# Designing a minibinder against a plasmid stabilization protein

Our target was a plasmid stabilization protein from Pseudomonadota.

Target sequence: MRVRLSRRAETDLIEITDFIALDNSERASEFEDGLLEHAHKIAQAPLGYVERPELKKGIRSCAHGAYVIFFTIDDQGVRIERILHGARDLGSSRDSVAPRTSDAELL

Starting binder: DEEYYELDMIIRLKSRFRDKLMKAFKDAKSREELREALRELRDNGEFFLDDFADEVKSDKAREFFLRIINRMYDIYDDLIEKRKR

Co-folded model of the target and the binder:
């Protein structure tokens, strides 16, 4: 099953990894590799991930370290809609990065 | 609607562009040399994409990936400007 990025998720990925890379390019590559591995796991059973219809119709989420992967499913596979940081983007300093209802405006 | 591209392709492109840039940065002796290396990679972006011809088969796909390269340029240019060295 294919995993694709929305334009917004593409920007999210660039901002996450390229800021890291100037300081430590190996860490940026590790994030990218981890994201790929996680995305493939999602694609194996995408309906098994929690739905968040209060945020956006058809949206599902999955924690990825300090980030949350937001995605939808269509006939071509999984589409990642956003990759957002729990503390910075979602307004929490908890280890868990569970989205809140107010986060719908980010989607 | 909106055209989507596979995550694997995007990451491969980003990783290879970053690797070329870091190799060029390794030899740079000044901020000016860092910026010159960055500009050269941006200006050769279409040639860089020729290495991805199997993945980047349409004008829309090339335009999308050139936008990624230009965005990476902007980020690195800003970071170089902020760097003391």
């Amino acid at each position: 099953m294919r995993v694709r990025l929305s334009r917004r998720a593409e920007t999210d990925l660039i901002e996450i990894t390229d800021f890291i890379a100037l300081d430590n390019s190996e860490r940026a590559s590790e994030f990218e590799d981890g994201l790929l591995e996680h995305a493939h796991k999602i694609a194996q059973a995408p309906l098994g991930y929690v739905e968040r219809p209060e945020l956006k119709k058809g949206i599902r989420s999955c924690a990825h370290g300090a980030y949350v992967i937001f995605f939808t499913i269509d006939d071509q596979g999984v589409r990642i809609e956003r990759i957002l940081h729990g503390a910075r983007d979602l307004g929490s300093s908890r280890d868990s990065v569970a989205p809140r209802t107010s986060d719908a405006e980010l989607l | 609607d909106e055209e989507y591209y596979e995550l694997d392709m995007i990451i491969r492109l980003k990783s290879r562009f970053r690797d070329k840039l870091m190799k060029a940065f390794k030899d740079a002796k000044s901020r000016e040399e860092l910026r010159e290396a960055l500009r050269e990679l941006r200006d050769n972006g279409e040639f860089f994409l020729d290495d991805f011809a199997d993945e980047v088969k349409s004008d829309k796909a090339r335009e999308f990936f050139l936008r990624i390269i230009n965005r990476m340029y902007d980020i690195y240019d800003d970071l170089i400007e902020k760097r003391k060295r």

Nothing here was measured in an experiment; the structures and binding effects are all computational predictions.

## 1. Binder position 7

We began with Leu7 to Gln, in the binder's first helix. The leucine lay against target Val3, Leu5, Leu35 and Leu36, with a backbone hydrogen bond to Val3. Per the model, the substitution severely impaired recognition of the target. No reliable pose emerged, probably because a polar amide is costly to bury among hydrocarbon side chains. The starting design remained our baseline, the best so far.

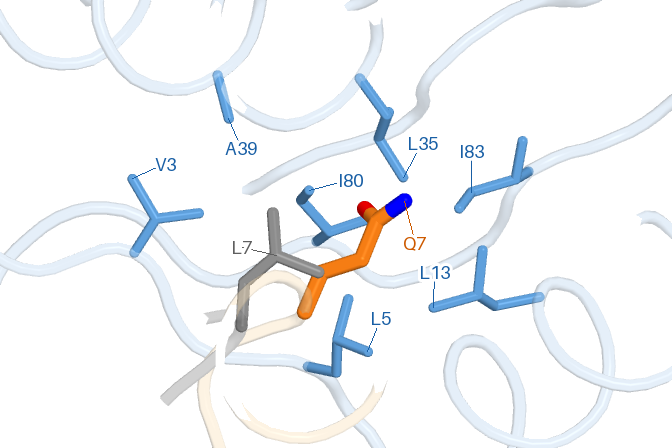
Leu7 to Gln, overlaid on the earlier pose near target Val3, Leu5 and Leu35, with the old side chain gray, the new one orange and target residues blue. In every panel, a dashed line is a polar contact in that particular model; the text goes by what most predictions agree on, which may be fewer bonds.

## 2. Binder positions 14 and 15

Further along that helix came Lys14 to Leu and Ser15 to Arg. The lysine touched target Leu13 and Ile14, hydrogen-bonded to Thr17 and formed a salt bridge with Asp18; the serine only grazed target Glu32. Predicted affinity stood far above that of the baseline, and both substitutions were kept.

Leu14 retained just the hydrophobic contacts, while Arg15 bridged to target Glu32 and Asp33 and hydrogen-bonded to the Ser29 backbone. Each plausibly suited its surroundings, one greasy and one acidic, though we cannot divide the credit.

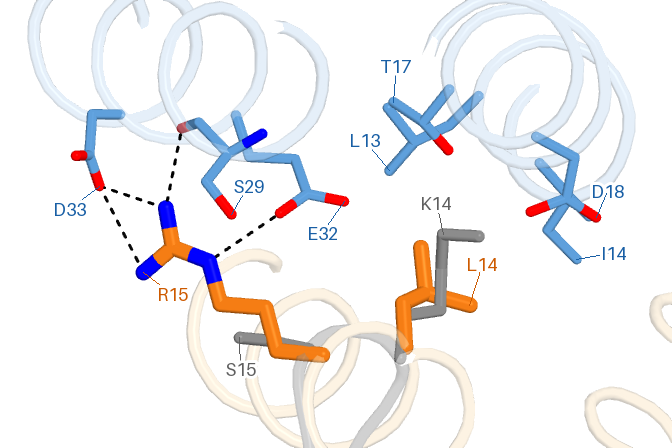
Lys14 to Leu and Ser15 to Arg, with target Leu13, Ile14, Ser29, Glu32 and Asp33.

## 3. Binder positions 15 and 76

Next were Arg15 to Lys, at those new salt bridges, and Tyr76 to Ile, where the third helix rested on target Asp18 and Leu22. According to the prediction, this variant bound worse than the baseline, so it was dropped. Lysine preserved both bridges but lost the hydrogen bond to the target backbone, and isoleucine made no lasting contact. Either loss could have mattered.

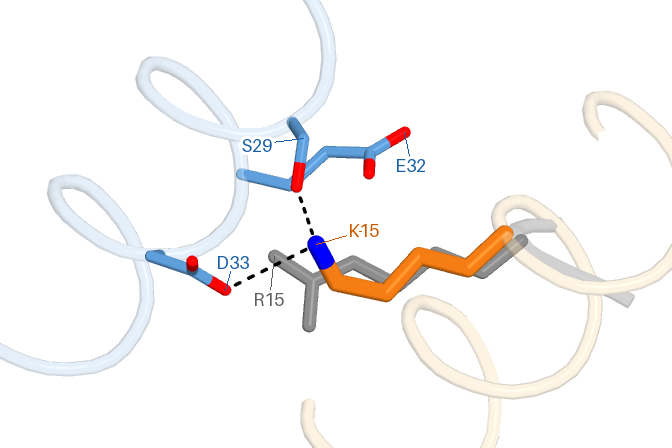
Arg15 to Lys, with target Ser29, Glu32 and Asp33.

## 4. Binder positions 7, 18, 75 and 79

This variant combined Leu7 to Trp, Arg18 to Asn, Ile75 to Lys and Leu79 to His. Leu7 occupied its hydrophobic patch, and Arg18 paired with target Asp18 and Glu32. On the third helix, Ile75 touched target Ile14, Glu15 and Asp18, and Leu79 touched Asp18 and Phe19.

Together they seemed, in the model, to diminish affinity sharply, and none was kept. Without a dependable pose, we could only suspect the combination of added bulk, lost salt bridges and polar groups replacing hydrophobic ones.

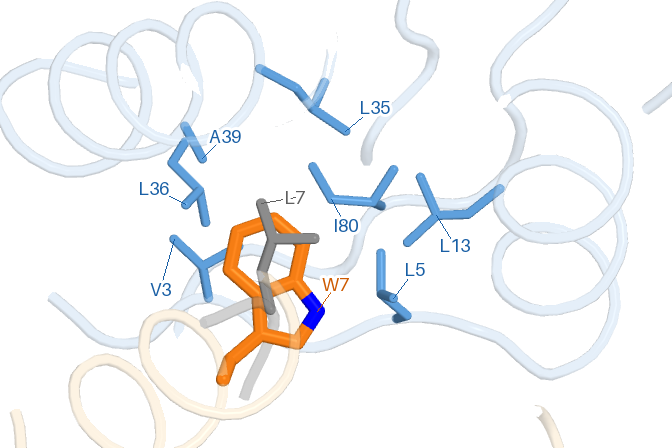
Leu7 to Trp, with target Val3, Leu5, Leu35 and Leu36.

## 5. Binder position 78

Asp78 to Lys reversed a charge on the third helix, at a residue with no stable target contact. Carrying it, the binder formed a predicted interaction that roughly matched the baseline's. Lysine did not engage the target either, which probably explained the indifference. We stayed with aspartate.

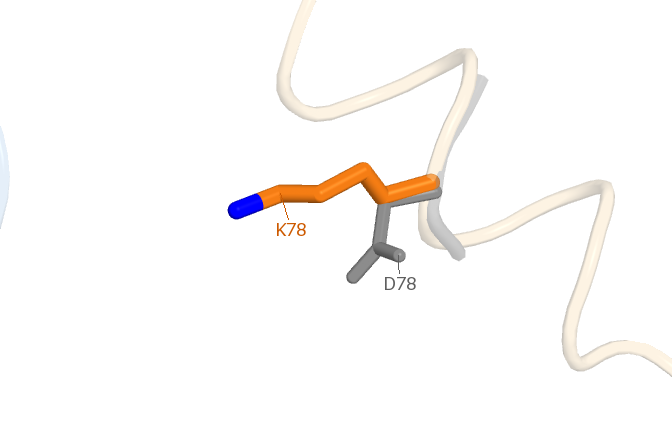
Asp78 to Lys, with no target residue near enough to draw.

## 6. Binder positions 7, 14, 15 and 79

Here we had Leu7 to Arg, Leu14 to Met, Arg15 to Lys and Leu79 to Trp. The three leucines lay by target Val3 and Leu35, Leu13 and Ile14, and Phe19, respectively, while Arg15 held target Glu32 and Asp33. Per the model, recognition suffered badly, and the baseline stood. The binder found no convincing pose. A charge in Leu7's hydrophobic site was a likely culprit, though it was not tested alone.

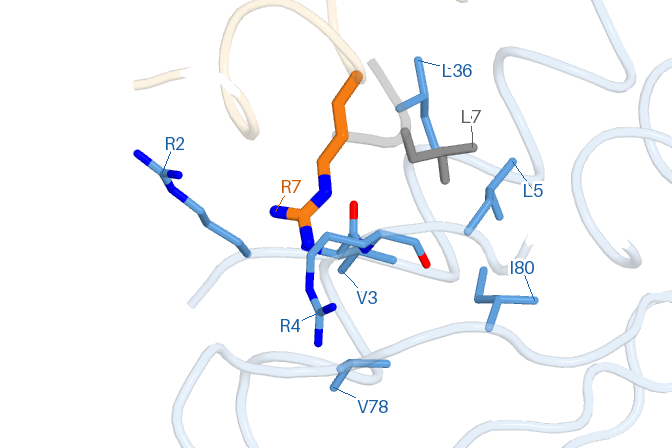
Leu7 to Arg, overlaid on the earlier pose near target Val3, Leu5 and Leu36.

## 7. Binder positions 64 and 71

Then came Phe64 to His and Arg71 to Glu, both on the third helix. The phenylalanine just brushed target Glu10, and the arginine leaned on target Ile14. Computed affinity rose above the baseline's, and both went forward.

His64 contacted target Arg7 and hydrogen-bonded to Glu10; Glu71 still touched target Ile14 and added a hydrogen bond to Thr11. These bonds may have outweighed the loss of a salt bridge between binder Arg67 and target Glu10.

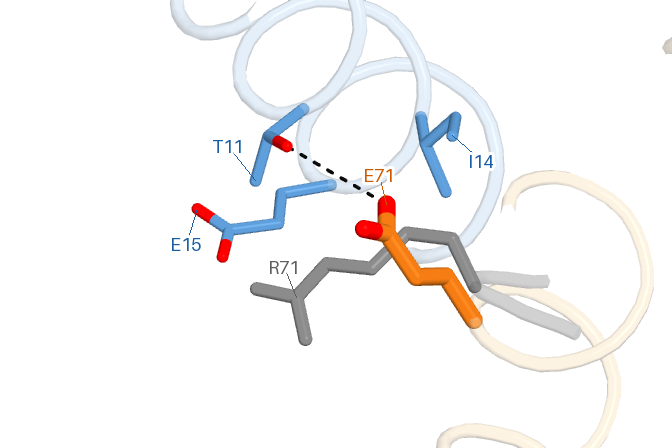
Arg71 to Glu, with target Thr11, Ile14 and Glu15.

## 8. Binder position 11

Ile11 to Tyr changed a first-helix residue nestled against target Glu32 and Leu36. According to the prediction, the variant bound far worse than the baseline, and isoleucine stayed.

Now, tyrosine actually kept those contacts and added a hydrogen bond to target Asp33. But binder Leu7 lost touch with target Leu35, and binder Arg15 no longer packed against target Glu32. The larger ring may have unsettled its neighbors, so an extra bond was no guarantee of a better fit.

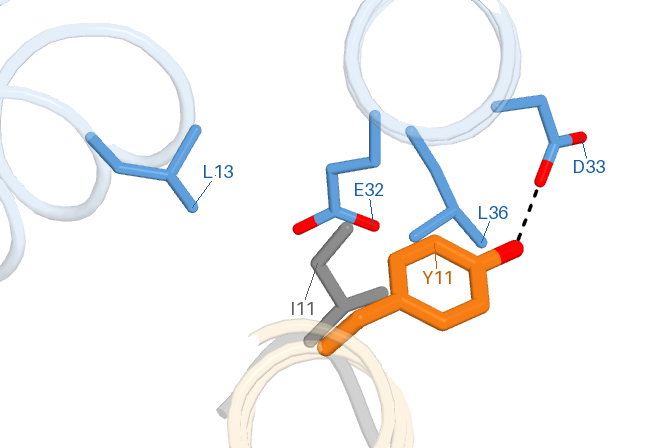
Ile11 to Tyr, with target Glu32, Asp33 and Leu36.

## 9. Binder positions 6 and 10

We moved to Glu6 to Gln, in the opening loop, and Ile10 to Thr, in the first helix. The glutamate formed a salt bridge with target Arg2, and the isoleucine touched target Leu5. The pair appeared to lower predicted affinity and was set aside.

Neutral glutamine only skimmed the target strand, and binder Tyr4 lost its packing against target Arg4, Ser6 and Arg79. Threonine still reached target Leu5, but with less hydrophobic surface. A looser loop, poorer packing or both could have been responsible.

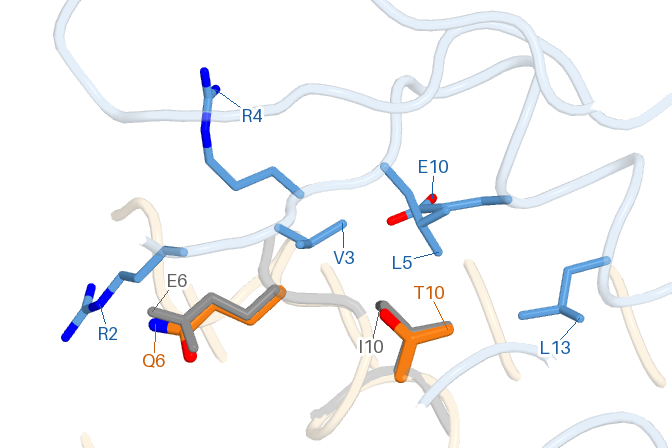
Glu6 to Gln and Ile10 to Thr, with target Arg2, Val3, Arg4 and Leu5.

## 10. Binder position 2

Glu2 to Lys altered a residue near the chain's start that formed a salt bridge with target Arg7. With it, the modelled interaction was about as strong as the baseline's, and glutamate remained. Lysine found no steady partner, suggesting that this bridge, on a presumably mobile end, was worth little.

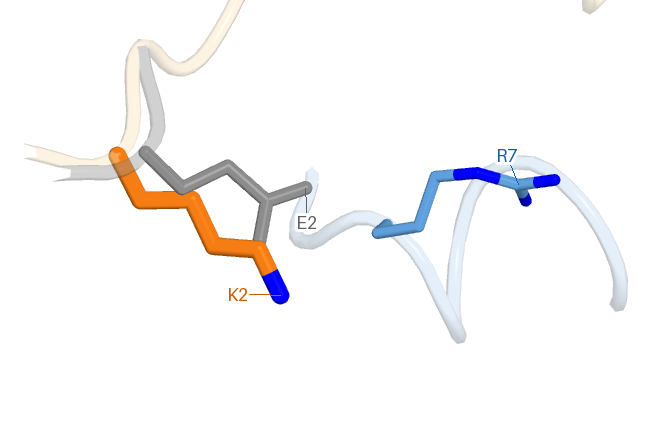
Glu2 to Lys, with target Arg7.

## 11. Binder position 8

Asp8 to Glu lengthened a first-helix side chain that scarcely reached target Leu36. Per the model, recognition was essentially unchanged, and so was our baseline. Glutamate did settle against that leucine, but an acid probably gains little from a hydrophobic neighbor.

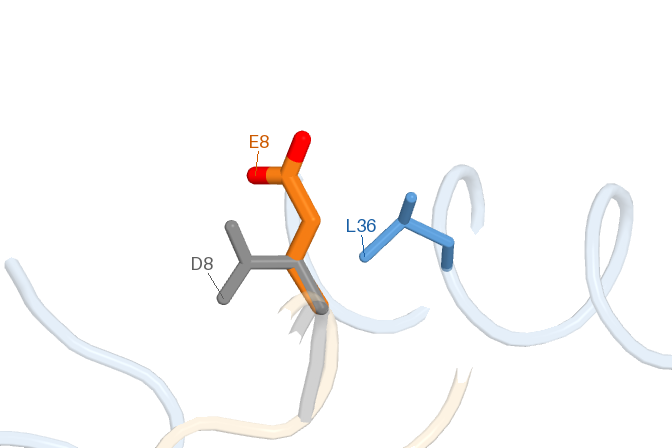
Asp8 to Glu, with target Leu36.

## 12. Binder positions 6 and 71

This variant paired Glu6 to Val with Glu71 to His. The first glutamate bridged to target Arg2; the second hydrogen-bonded to target Thr11 and touched Ile14. Expected affinity fell below the baseline's, so both glutamates stayed. The replacements still touched target Arg2 and Ile14, but the salt bridge and hydrogen bond were gone. Contact alone apparently could not replace those polar pairings.

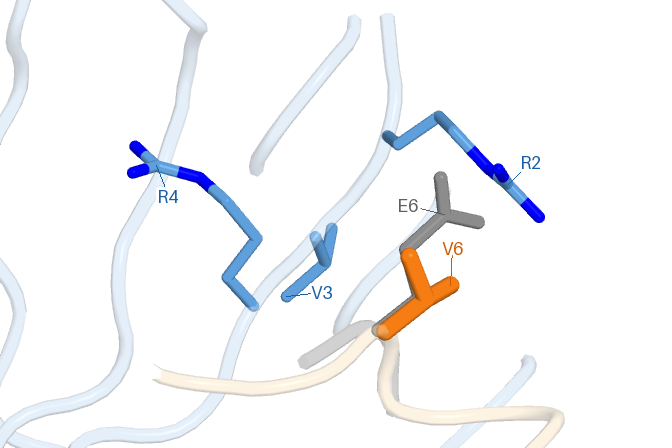
Glu6 to Val, with target Arg2, Val3 and Arg4.

## 13. Binder positions 4, 5, 76 and 85

Next came Tyr4 to Glu, Tyr5 to Phe, Tyr76 to Asn and Arg85 to Gln. In the opening loop, Tyr4 lay against target Arg4, Ser6 and Arg79, and Tyr5 made a backbone hydrogen bond with target Leu5. Tyr76 touched target Asp18 and Leu22, while the terminal Arg85 had no regular partner. According to the prediction, this variant bound better, and it became the baseline.

Glu4 formed salt bridges with target Arg4 and Arg79, and Asn76 hydrogen-bonded to target Asp18, something isoleucine there had been unable to do. Phe5 preserved the backbone bond, and Gln85 stayed clear of the target. The new polar pairings were the likeliest contributors, although neither was isolated.

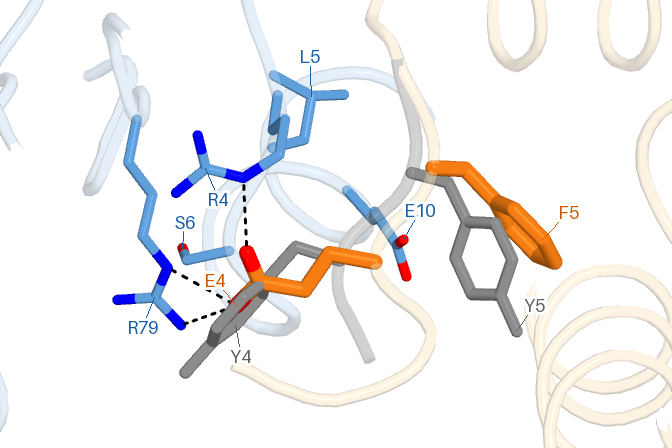
Tyr4 to Glu and Tyr5 to Phe, with target Arg4, Leu5, Ser6 and Arg79.

## 14. Binder positions 6, 7, 25 and 79

Here the substitutions were Glu6 to Asp, Leu7 to Trp, Phe25 to Tyr and Leu79 to Gln. Glu6 held target Arg2, Leu7 sat in its patch, first-helix Phe25 had no consistent contact, and Leu79 touched target Asp18, Phe19 and Leu22. The set seemed to cut modelled affinity drastically and was discarded.

Asp6 kept the salt bridge, Tyr25 reached target Leu22, and Trp7 spread onto target Leu13, Ala39 and Ile80. However, binder Phe5 lost its backbone bond to target Leu5, and Gln79 retained only target Leu22. The bulky tryptophan may have pried the loop away, though the other substitutions could share the blame.

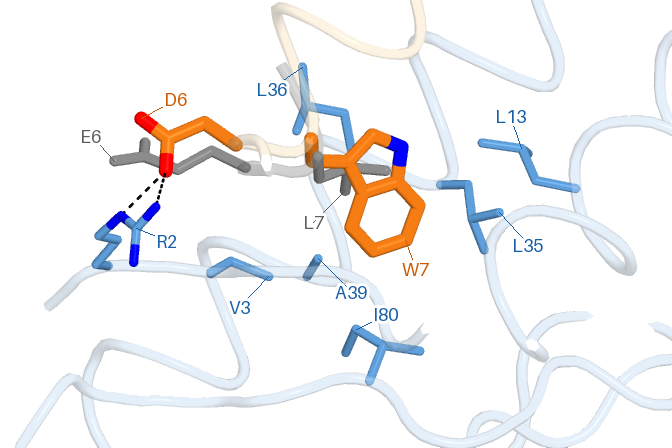
Leu7 to Trp and Glu6 to Asp, with target Arg2, Val3, Leu13, Leu35, Ala39 and Ile80.

## 15. Binder position 18

Arg18 to Glu reversed a first-helix charge. The arginine bridged to target Asp18 and Glu32, hydrogen-bonded to Thr17 and touched Ala21. Carrying glutamate, the binder formed a far weaker predicted interaction than the baseline, and arginine stayed. No trustworthy pose was found, presumably because attraction to the two acids had become repulsion.

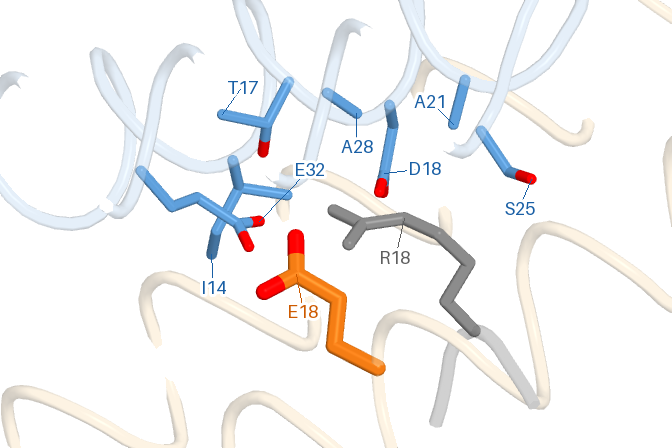
Arg18 to Glu, overlaid on the earlier pose near target Thr17, Asp18, Ala21 and Glu32.

## 16. Binder position 72

Met72 to Gln changed a third-helix residue resting on target Ile14. Per the model, it enhanced recognition, and it was kept. Glutamine, similar in length, maintained that contact and added a hydrogen bond to target Asp18. It probably helped by supplying a polar partner without sacrificing the packing.

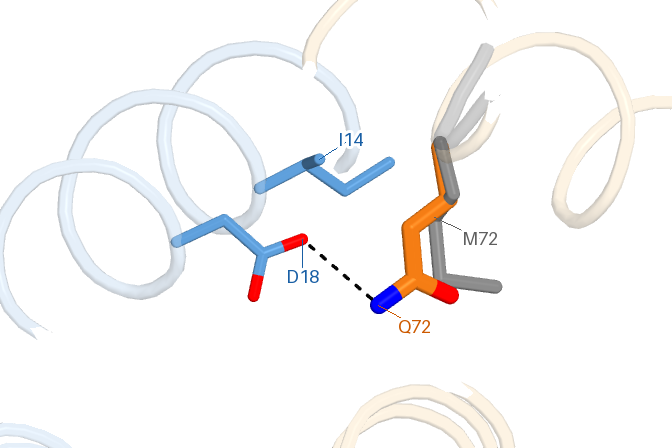
Met72 to Gln, with target Ile14 and Asp18.

## What this target wants from a binder

That last variant was the best overall, predicted to bind far better than the starting design, with a confidently modelled interface. It carried the substitutions from variants 2, 7, 13 and 16.

Final binder: DEEEFELDMIIRLLRRFRDKLMKAFKDAKSREELREALRELRDNGEFFLDDFADEVKSDKAREHFLRIINEQYDINDDLIEKRKQ

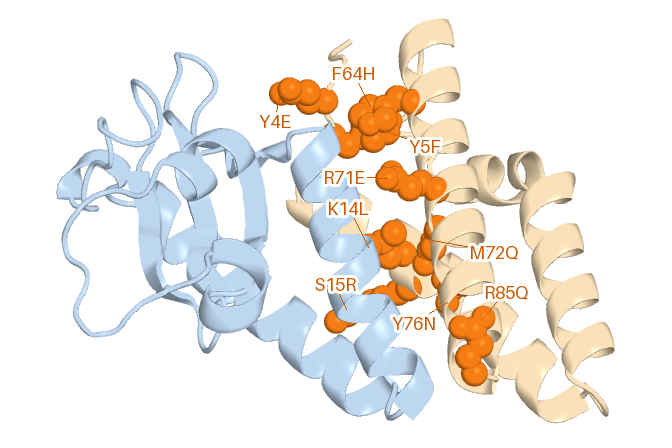
The final complex, with the target pale blue, the binder pale orange and side chains that differ from the start as orange spheres.

So what did the predictions favor? First, aliphatic side chains of modest size: binder Leu7 against target Val3, Leu5, Leu35 and Leu36, and Ile11 beside Leu36. Binder Ile10, Leu14, Ile75 and Leu79 extended that packing, though none was tested alone.

Second, they favored complementary charges. Binder Arg15 and Arg18 faced the target's acidic Asp18, Glu32 and Asp33, while binder Glu4 and Glu6 faced its Arg2, Arg4 and Arg79, with the backbone at binder positions 5 and 7 bonded to the target strand.

Third, they favored hydrogen-bonding side chains on the third helix: His64 to target Glu10, Glu71 to target Thr11, and Gln72 and Asn76 to target Asp18. Of these, only Gln72 was shown to help by itself.

Binder positions 2, 8 and 78 tolerated the substitutions tried. What the predictions argued against was polarity or bulk at position 7, a large ring at 11 and an acid at 18, as well as new contacts gained at the expense of the existing fit.